Edits to a minibinder against a YqcC-like protein

The target was a YqcC-like domain-containing protein from Gammaproteobacteria.

Target sequence: MPADIPGLLTDIEQALKALGWWQDAPPSPEALASTQPFCVDTLSLPQWLQFVLLPRLRALVAAGSPLPTRIAVYPMAVESFRGMKEDTQALAEAIAQLDEALSGQRVVRDA

Starting binder sequence: SERERFKRLYELQAEFVKAALEEAKEEAKKRGDESKEKIEKLAYEVKDRDGPAFMRKHGISSPKEKKRFSEFFDTLLFFRLN

Predicted starting complex, target first:
């Protein structure tokens, strides 16, 4: 059966944990309140996934609210992970599948 | 470096989204409809009108960078509206 949105969000969480990028302590309120998009001045992409993306989408699902249909997290993930030693393939794939499920558009994978 | 270029491209888009959203909110107020749906539509109108000149001003010229610019706009607008 196709994965549902909550399941795809769990896949992202599990991939972050497998990489050792899931943290117990949240970033400071100041970092989370950044007006820079993605909090790029205060958060890494893994932190943004854990503390901004996942909670926001989970809240929308829980409320029965419309989910975004114009969203592209995968390109940001690919560029953020470029050149890293860690094997980020599972995380990037989970993000691509989330983008596809939300947008209804095929996401072309980078190599 | 490519990472620094990516970060710079993203920061430029953040600046553009902020300006587009501010204008969209002002226009929505003038029209008497400040719903998220109306503001979103108006923000995309600003992107269509001003995006090309903004990209030229900041050297965003390759097809890859233009595509990233559009993708960042979509994602950033969502998180700023929601």
């Amino acid at each position: 059966m196709p994965a549902d949105i909550p399941g795809l969000l769990t896949d992202i969480e599990q991939a972050l944990k497998a990489l050792g990028w899931w943290q117990d302590a949240p970033p400071s309120p100041e970092a989370l309140a950044s007006t820079q998009p993605f909090c790029v001045d205060t958060l890494s992409l893994p932190q943004w996934l854990q503390f901004v993306l996942l909670p926001r989408l989970r809240a929308l699902v829980a409320a029965g609210s419309p989910l975004p249909t114009r969203i592209a997290v995968y390109p940001m993930a690919v560029e953020s992970f470029r050149g890293m030693k860690e094997d980020t393939q599972a995380l990037a794939e989970a993000i691509a599948q989330l983008d596809e499920a939300l947008s209804g558009q095929r996401v072309v994978r980078d190599a | 470096s490519e990472r620094e270029r990516f970060k710079r491209l993203y920061e430029l888009q953040a600046e553009f989204v902020k300006a587009a959203l501010e204008e969209a909110k002002e226009e929505a107020k003038k029209r008497g409809d400040e719903s998220k749906e109306k503001i979103e539509k108006l923000a995309y109108e600003v992107k269509d009108r001003d995006g090309p000149a903004f990209m030229r001003k900041h050297g965003i010229s390759s097809p890859k960078e233009k595509k990233r610019f559009s993708e960042f706009f979509d994602t950033l607008l969502f998180f700023r509206l929601n």

Every structure and every effect on binding described here was computed, and none was measured.

Trial 1 changed binder Arg3 to Tyr and Phe72 to Ile. Predicted binding was weaker, so the starting design remained the incumbent. Arg3, in the binder's first helix, had hydrogen-bonded to the backbone of target Ser80 and Arg82, while Phe72, in the third helix, had rested against target Met76. The variant could not be placed reliably on the target, leaving its contacts unknown and either edit a possible cause.

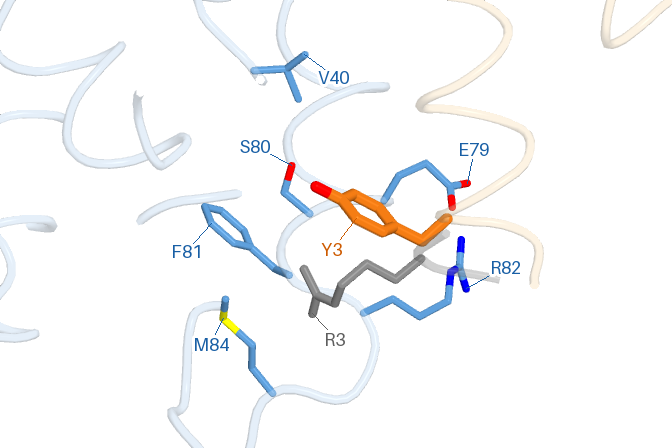
Binder Arg3 to Tyr, with the old side chain in gray, the new one in orange, and target residues including Glu79, Ser80 and Arg82 in blue. Here and below, any dashes link polar atoms that lie close in one sampled model; the description keeps to bonds found in a majority of the models.

Trial 2 paired Glu11 to Phe with Phe78 to Arg, and the predicted effect was strongly negative. Glu11, in helix 1, had made no lasting contact, but Phe78, in helix 3, had lain against target Leu57, Leu60 and Pro68. No dependable bound structure emerged. A charged side chain is a poor match for that nonpolar patch, which made Arg78 the likelier problem.

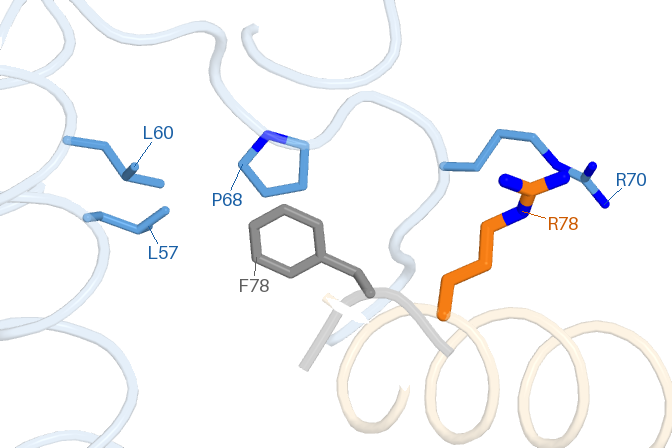
Binder Phe78 to Arg, beside target Leu57, Leu60, Pro68 and Arg70.

In trial 3, Phe6 to Leu and Phe78 to Leu gave a much poorer predicted binder. Phe6 had covered target Met76 and Glu79 from helix 1. The variant's position on the target was uncertain. Both edits kept hydrophobic character, so the size or flat shape of at least one ring probably mattered.

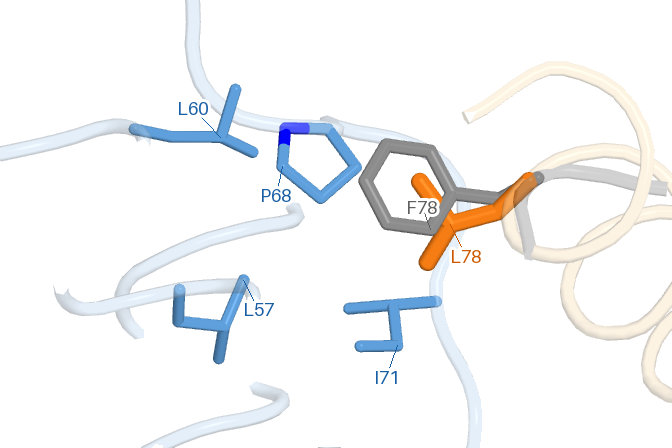
Binder Phe78 to Leu, with target Leu57, Leu60, Pro68 and Ile71.

Trial 4 combined Phe6 to Leu, Lys7 to Glu, Tyr10 to Val and Arg68 to Lys. The calculation disfavored the set. Tyr10 had reached from helix 1 to target Phe38, Val40 and Met76. Arg68, in helix 3, had touched target Pro75 and formed a salt bridge with Glu79, whereas Lys7 had no regular partner. Shorter side chains may have left gaps, but there was no trustworthy model of the complex in which to check.

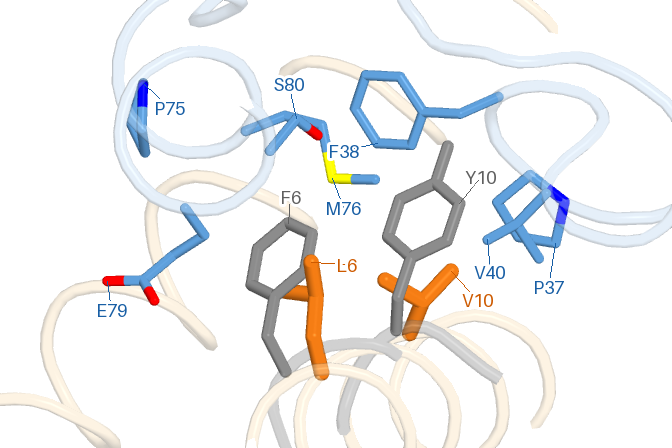
Binder Tyr10 to Val and Phe6 to Leu, near target Phe38, Val40, Met76 and Glu79.

Trial 5 made the edits Glu2 to Ala, Phe6 to Leu, Ala14 to Gly and Arg68 to Met. Predicted binding was essentially unchanged, and the incumbent stayed. The salt bridges from Glu2 to target Arg82 and from Arg68 to target Glu79 disappeared. Leu6 kept target Glu79 but lost Met76, and Gly14 only grazed target Pro37, where alanine had packed. Those salt bridges therefore seemed dispensable, and the tolerance of Leu6 pointed toward Leu78 as the trouble in trial 3.

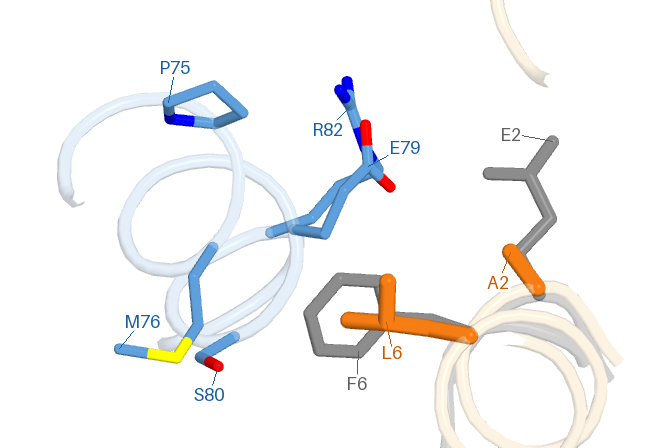
Binder Phe6 to Leu and Glu2 to Ala, with target Met76, Glu79 and Arg82.

Trial 6, Tyr10 to Met with Thr75 to Lys, was predicted to destabilize the complex severely. Thr75, in helix 3, had sat against target Phe38 and Met76 and hydrogen-bonded to the backbone of Ala72. A long, charged lysine plausibly fitted badly in this largely nonpolar site. The variant had no well-defined binding position, however, and Met10 could also have contributed.

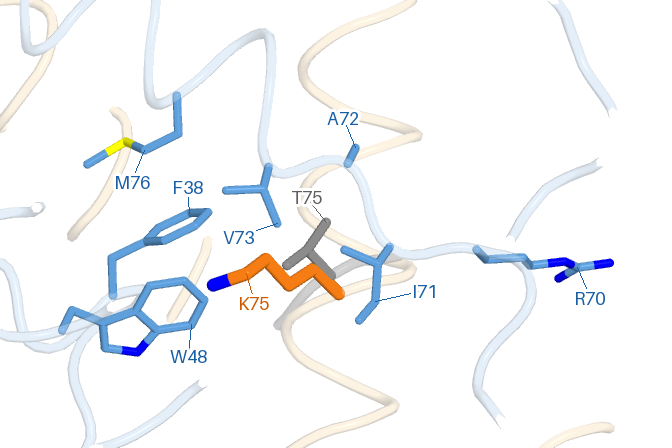
Binder Thr75 to Lys, among target Phe38, Trp48, Ile71, Ala72 and Met76.

Trial 7 introduced Glu2 to Arg, Tyr10 to Leu, Glu71 to Gln and Leu76 to Ser. Predicted binding was much stronger, and all four edits entered the incumbent. Leu10 kept the tyrosine's contacts with target Phe38, Val40 and Met76 and added Pro37. Binder Phe72 now reached target Phe38, and target Ile71 met binder Thr75 and Phe78 in place of Phe79. A compact leucine may have let both helices settle more closely onto the hydrophobic surface.

The other contacts offered little explanation. Arg2 traded a salt bridge for packing against the like-charged target Arg82. In helix 3, Gln71 kept target Ala72 but lost Pro75, and Ser76 lost target Phe38 and only brushed Pro37.

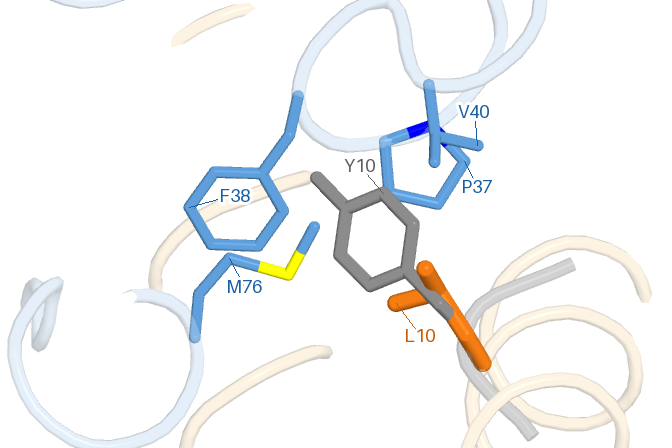
Binder Tyr10 to Leu, with target Pro37, Phe38, Val40 and Met76.

Trial 8 applied Leu10 to Phe, Ala14 to Gly, Tyr44 to Gln and Gln71 to Glu. The result was a poorer predicted binder than the new incumbent. Phe10 touched the same target residues as leucine, Glu71 still met target Ala72, and Gly14 largely withdrew from target Pro37. In helix 2, Gln44 hydrogen-bonded to target Arg70, against which the tyrosine had packed. Extra bulk at position 10 or the missing ring at 44 could have been responsible, but the contacts did not single out a cause.

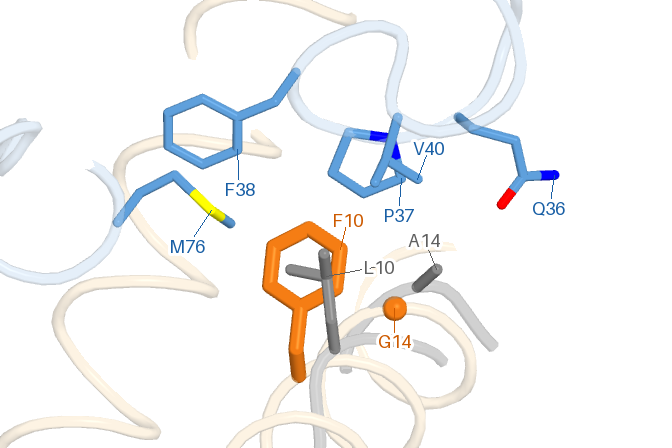
Binder Leu10 to Phe and Ala14 to Gly, near target Pro37, Phe38, Val40 and Met76.

Trial 9 changed Gln13 to Tyr and Thr75 to Met, with a negative predicted effect. Tyr13, in helix 1, lost the glutamine's faint contact with target Pro37. Met75 spread across target Phe38, Ile71, Ala72 and Val73 but gave up the hydrogen bond to the Ala72 backbone. Meanwhile, binder Leu10 came away from target Pro37, Phe38 and Met76. The longer methionine may have gained its own contacts at the expense of packing by helix 1.

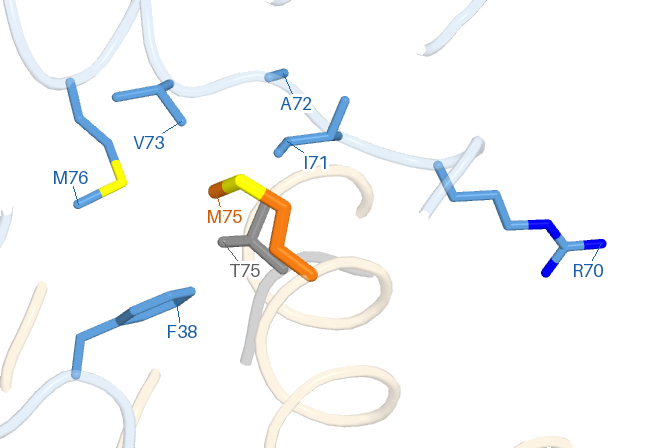
Binder Thr75 to Met, with target Phe38, Ile71, Ala72 and Val73.

In trial 10, Arg2 to Asp and Phe79 to Glu were predicted to destabilize the complex. Asp2 no longer reached target Arg82. Phe79, near the end of helix 3, had nestled among target Trp48, Val52, Leu53 and Arg56. Glu79 stayed against Trp48 and hydrogen-bonded to it and to the target Phe38 backbone, but lost Val52 and Leu53. The new bonds probably failed to repay the cost of taking a carboxylate out of water, although the edit at position 2 may have shared the blame.

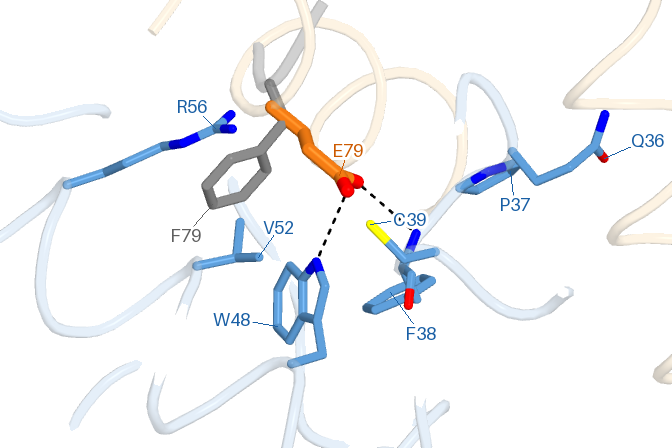
Binder Phe79 to Glu, among target Phe38, Trp48, Val52 and Arg56.

Trial 11 tested Phe6 to Leu with Tyr44 to Phe. The predicted effect was neutral, and neither edit was kept. Leu6 again held target Glu79 and released Met76. Phe44 lay against target Arg70 as the tyrosine had, and that arginine gained a salt bridge with binder Asp74 while also coming near the like-charged binder Lys47. The hydroxyl at position 44 appeared unnecessary.

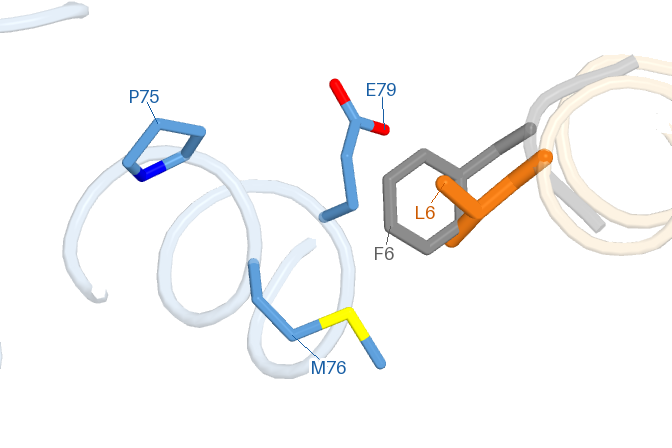
Binder Phe6 to Leu, beside target Pro75, Met76 and Glu79.

Trial 12 restored two starting residues through Arg2 to Glu and Leu10 to Tyr. The calculation strongly disfavored the pair. Glu2 lost contact with target Arg82 and did not recover its original salt bridge. Tyr10 retained only target Met76, losing Pro37, Phe38 and Val40. This supported the idea that leucine suited the patch better than a large ring with a polar tip, though positions 2 and 10 had once more changed together.

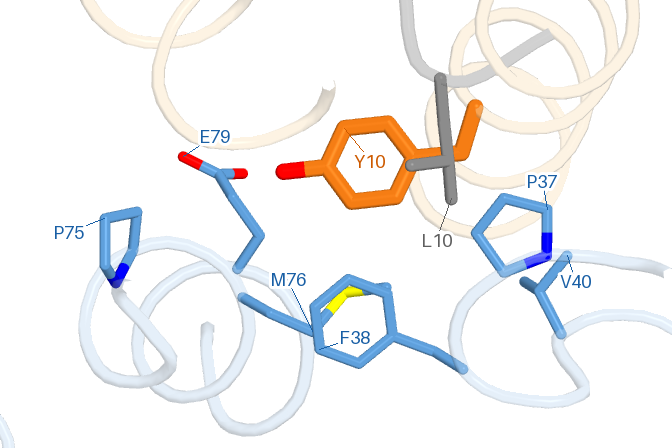
Binder Leu10 to Tyr, with target Pro37, Phe38, Val40 and Met76.

Trial 13 changed Arg3 to Lys and Ala14 to Gly. This was a better predicted binder and became the incumbent. Arg3 had by then been only skimming target Glu79 and Arg82, and Lys3 had no consistent partner. Gly14 reduced the packing on target Pro37 to a light touch. These contacts did not explain the gain, and Gly14 had earlier appeared in both a neutral and a disfavored combination.

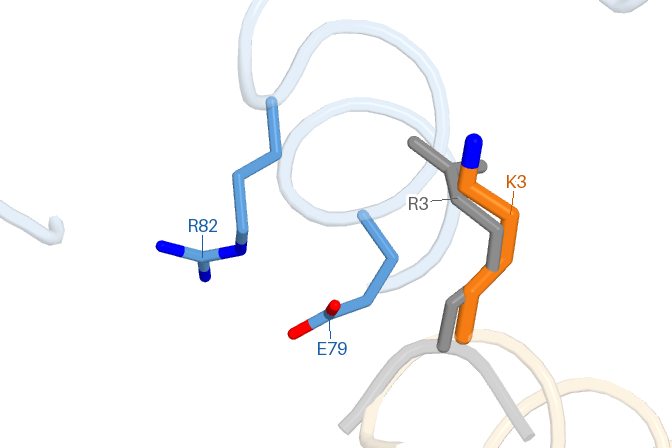
Binder Arg3 to Lys, near target Glu79 and Arg82.

Trial 14 added a hydroxyl to each of two rings, through Phe6 to Tyr and Phe79 to Tyr. Predicted binding was far weaker. Tyr6 kept target Met76 and Glu79, whereas Tyr79 held target Trp48 and Val52 but lost Leu53 and Arg56. Binder Leu10 also parted from target Met76, and binder Phe72 from target Phe38. A hydroxyl in the mostly hydrophobic site around position 79 may have shifted the binder, but a contribution from Tyr6 could not be excluded.

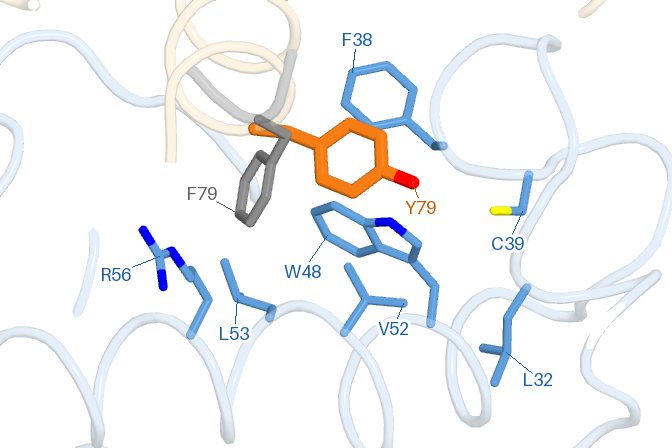
Binder Phe79 to Tyr, among target Trp48, Val52, Leu53 and Arg56.

In trial 15, Lys30 to Ala and Thr75 to Val left predicted binding about level, so the incumbent was retained. Position 30, in helix 1, engaged the target in neither form. Val75 lost the hydrogen bond to the target Ala72 backbone but packed against Phe38, Trp48, Ile71 and Ala72. Valine has nearly the shape of threonine, which suggested that a small branched side chain mattered more here than the hydrogen bond.

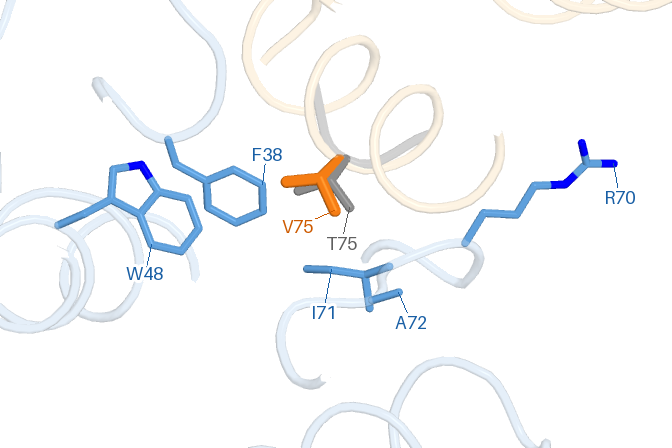
Binder Thr75 to Val, with target Phe38, Trp48, Ile71 and Ala72.

Trial 16 combined Gln13 to Ala, Tyr44 to Lys, Lys64 to Glu and Arg80 to Tyr. The predicted effect was negative. Lys44 put a positive charge beside target Arg70, where a ring had rested. Tyr80, at the end of helix 3, still touched target Thr35 but lacked the arginine's hydrogen bond to its backbone. Position 13 stayed in marginal contact with target Pro37, and position 64 had no steady partner before or after. Charge repulsion and the missing hydrogen bond were the most plausible costs.

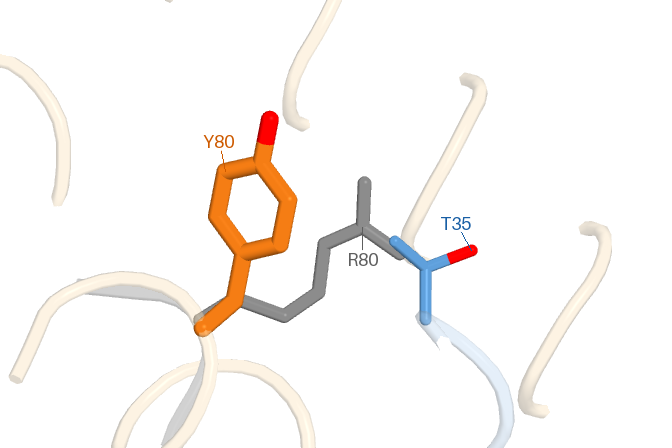
Binder Arg80 to Tyr, beside target Thr35.

Trial 17, Gln13 to Tyr with Ser76 to Val, was predicted to stabilize the complex, and both edits were kept. Val76 sat against target Pro37, which serine had hardly reached, while Tyr13 made no lasting contact. Binder Lys3 gained a hydrogen bond to the target Ser80 backbone and binder Lys7 met target Val40, although binder Phe78 lost target Leu60. Nonpolar packing of valine on the proline ring was the simplest explanation, but it was not tested alone. The tolerance of Tyr13 here also pointed toward Met75 as the liability in trial 9.

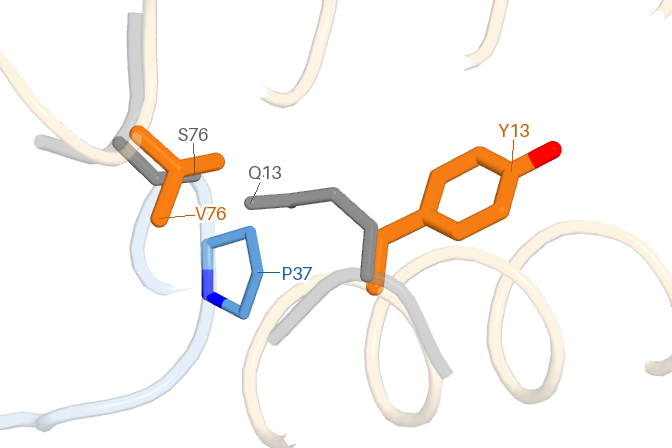
Binder Ser76 to Val and Gln13 to Tyr, with target Pro37.

The design from trial 17 was the best overall and a far better predicted binder than the start, with a confidently modelled interface. Its net edits were Glu2 to Arg, Arg3 to Lys, Tyr10 to Leu, Gln13 to Tyr, Ala14 to Gly, Glu71 to Gln and Leu76 to Val.

Final binder sequence: SRKERFKRLLELYGEFVKAALEEAKEEAKKRGDESKEKIEKLAYEVKDRDGPAFMRKHGISSPKEKKRFSQFFDTVLFFRLN

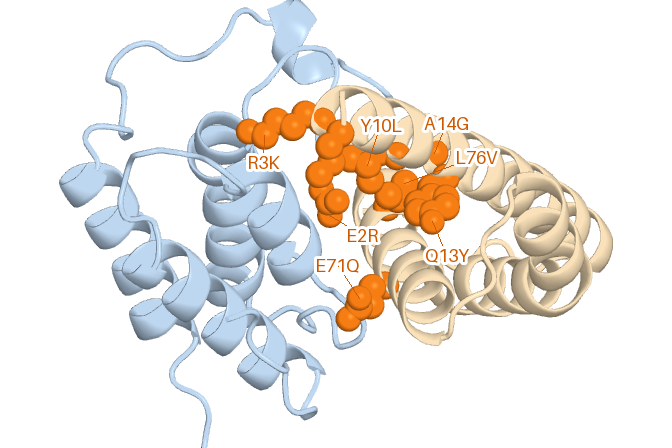
The whole final complex, with the target in pale blue, the binder in pale orange and the side chains that differ from the start as orange spheres.

Against this target, the predictions favored closely fitted hydrophobic side chains on helices 1 and 3, although each preference was inferred from edits made in groups. Phenylalanine was favored at binder position 79, facing target Trp48, Val52 and Leu53, and at position 78, beside target Pro68. Position 10 did best with leucine against target Phe38, Val40 and Met76. Position 75 suited a small branched residue, threonine or valine, beside target Phe38 and Ile71, and valine at 76 suited target Pro37.

Around that core, the predictions accepted phenylalanine or leucine at binder position 6, and tyrosine or phenylalanine at 44 against target Arg70. The favored designs also kept Phe72 and Arg80 and carried Arg2 despite the nearby target Arg82, so charge pairing alone was an unreliable guide. The calculations argued for avoiding charged residues at binder positions 75, 78 and 79, a long side chain at 75, leucine at 78, an aromatic ring at 10, lysine at 44, and tyrosines at 6 and 79 together.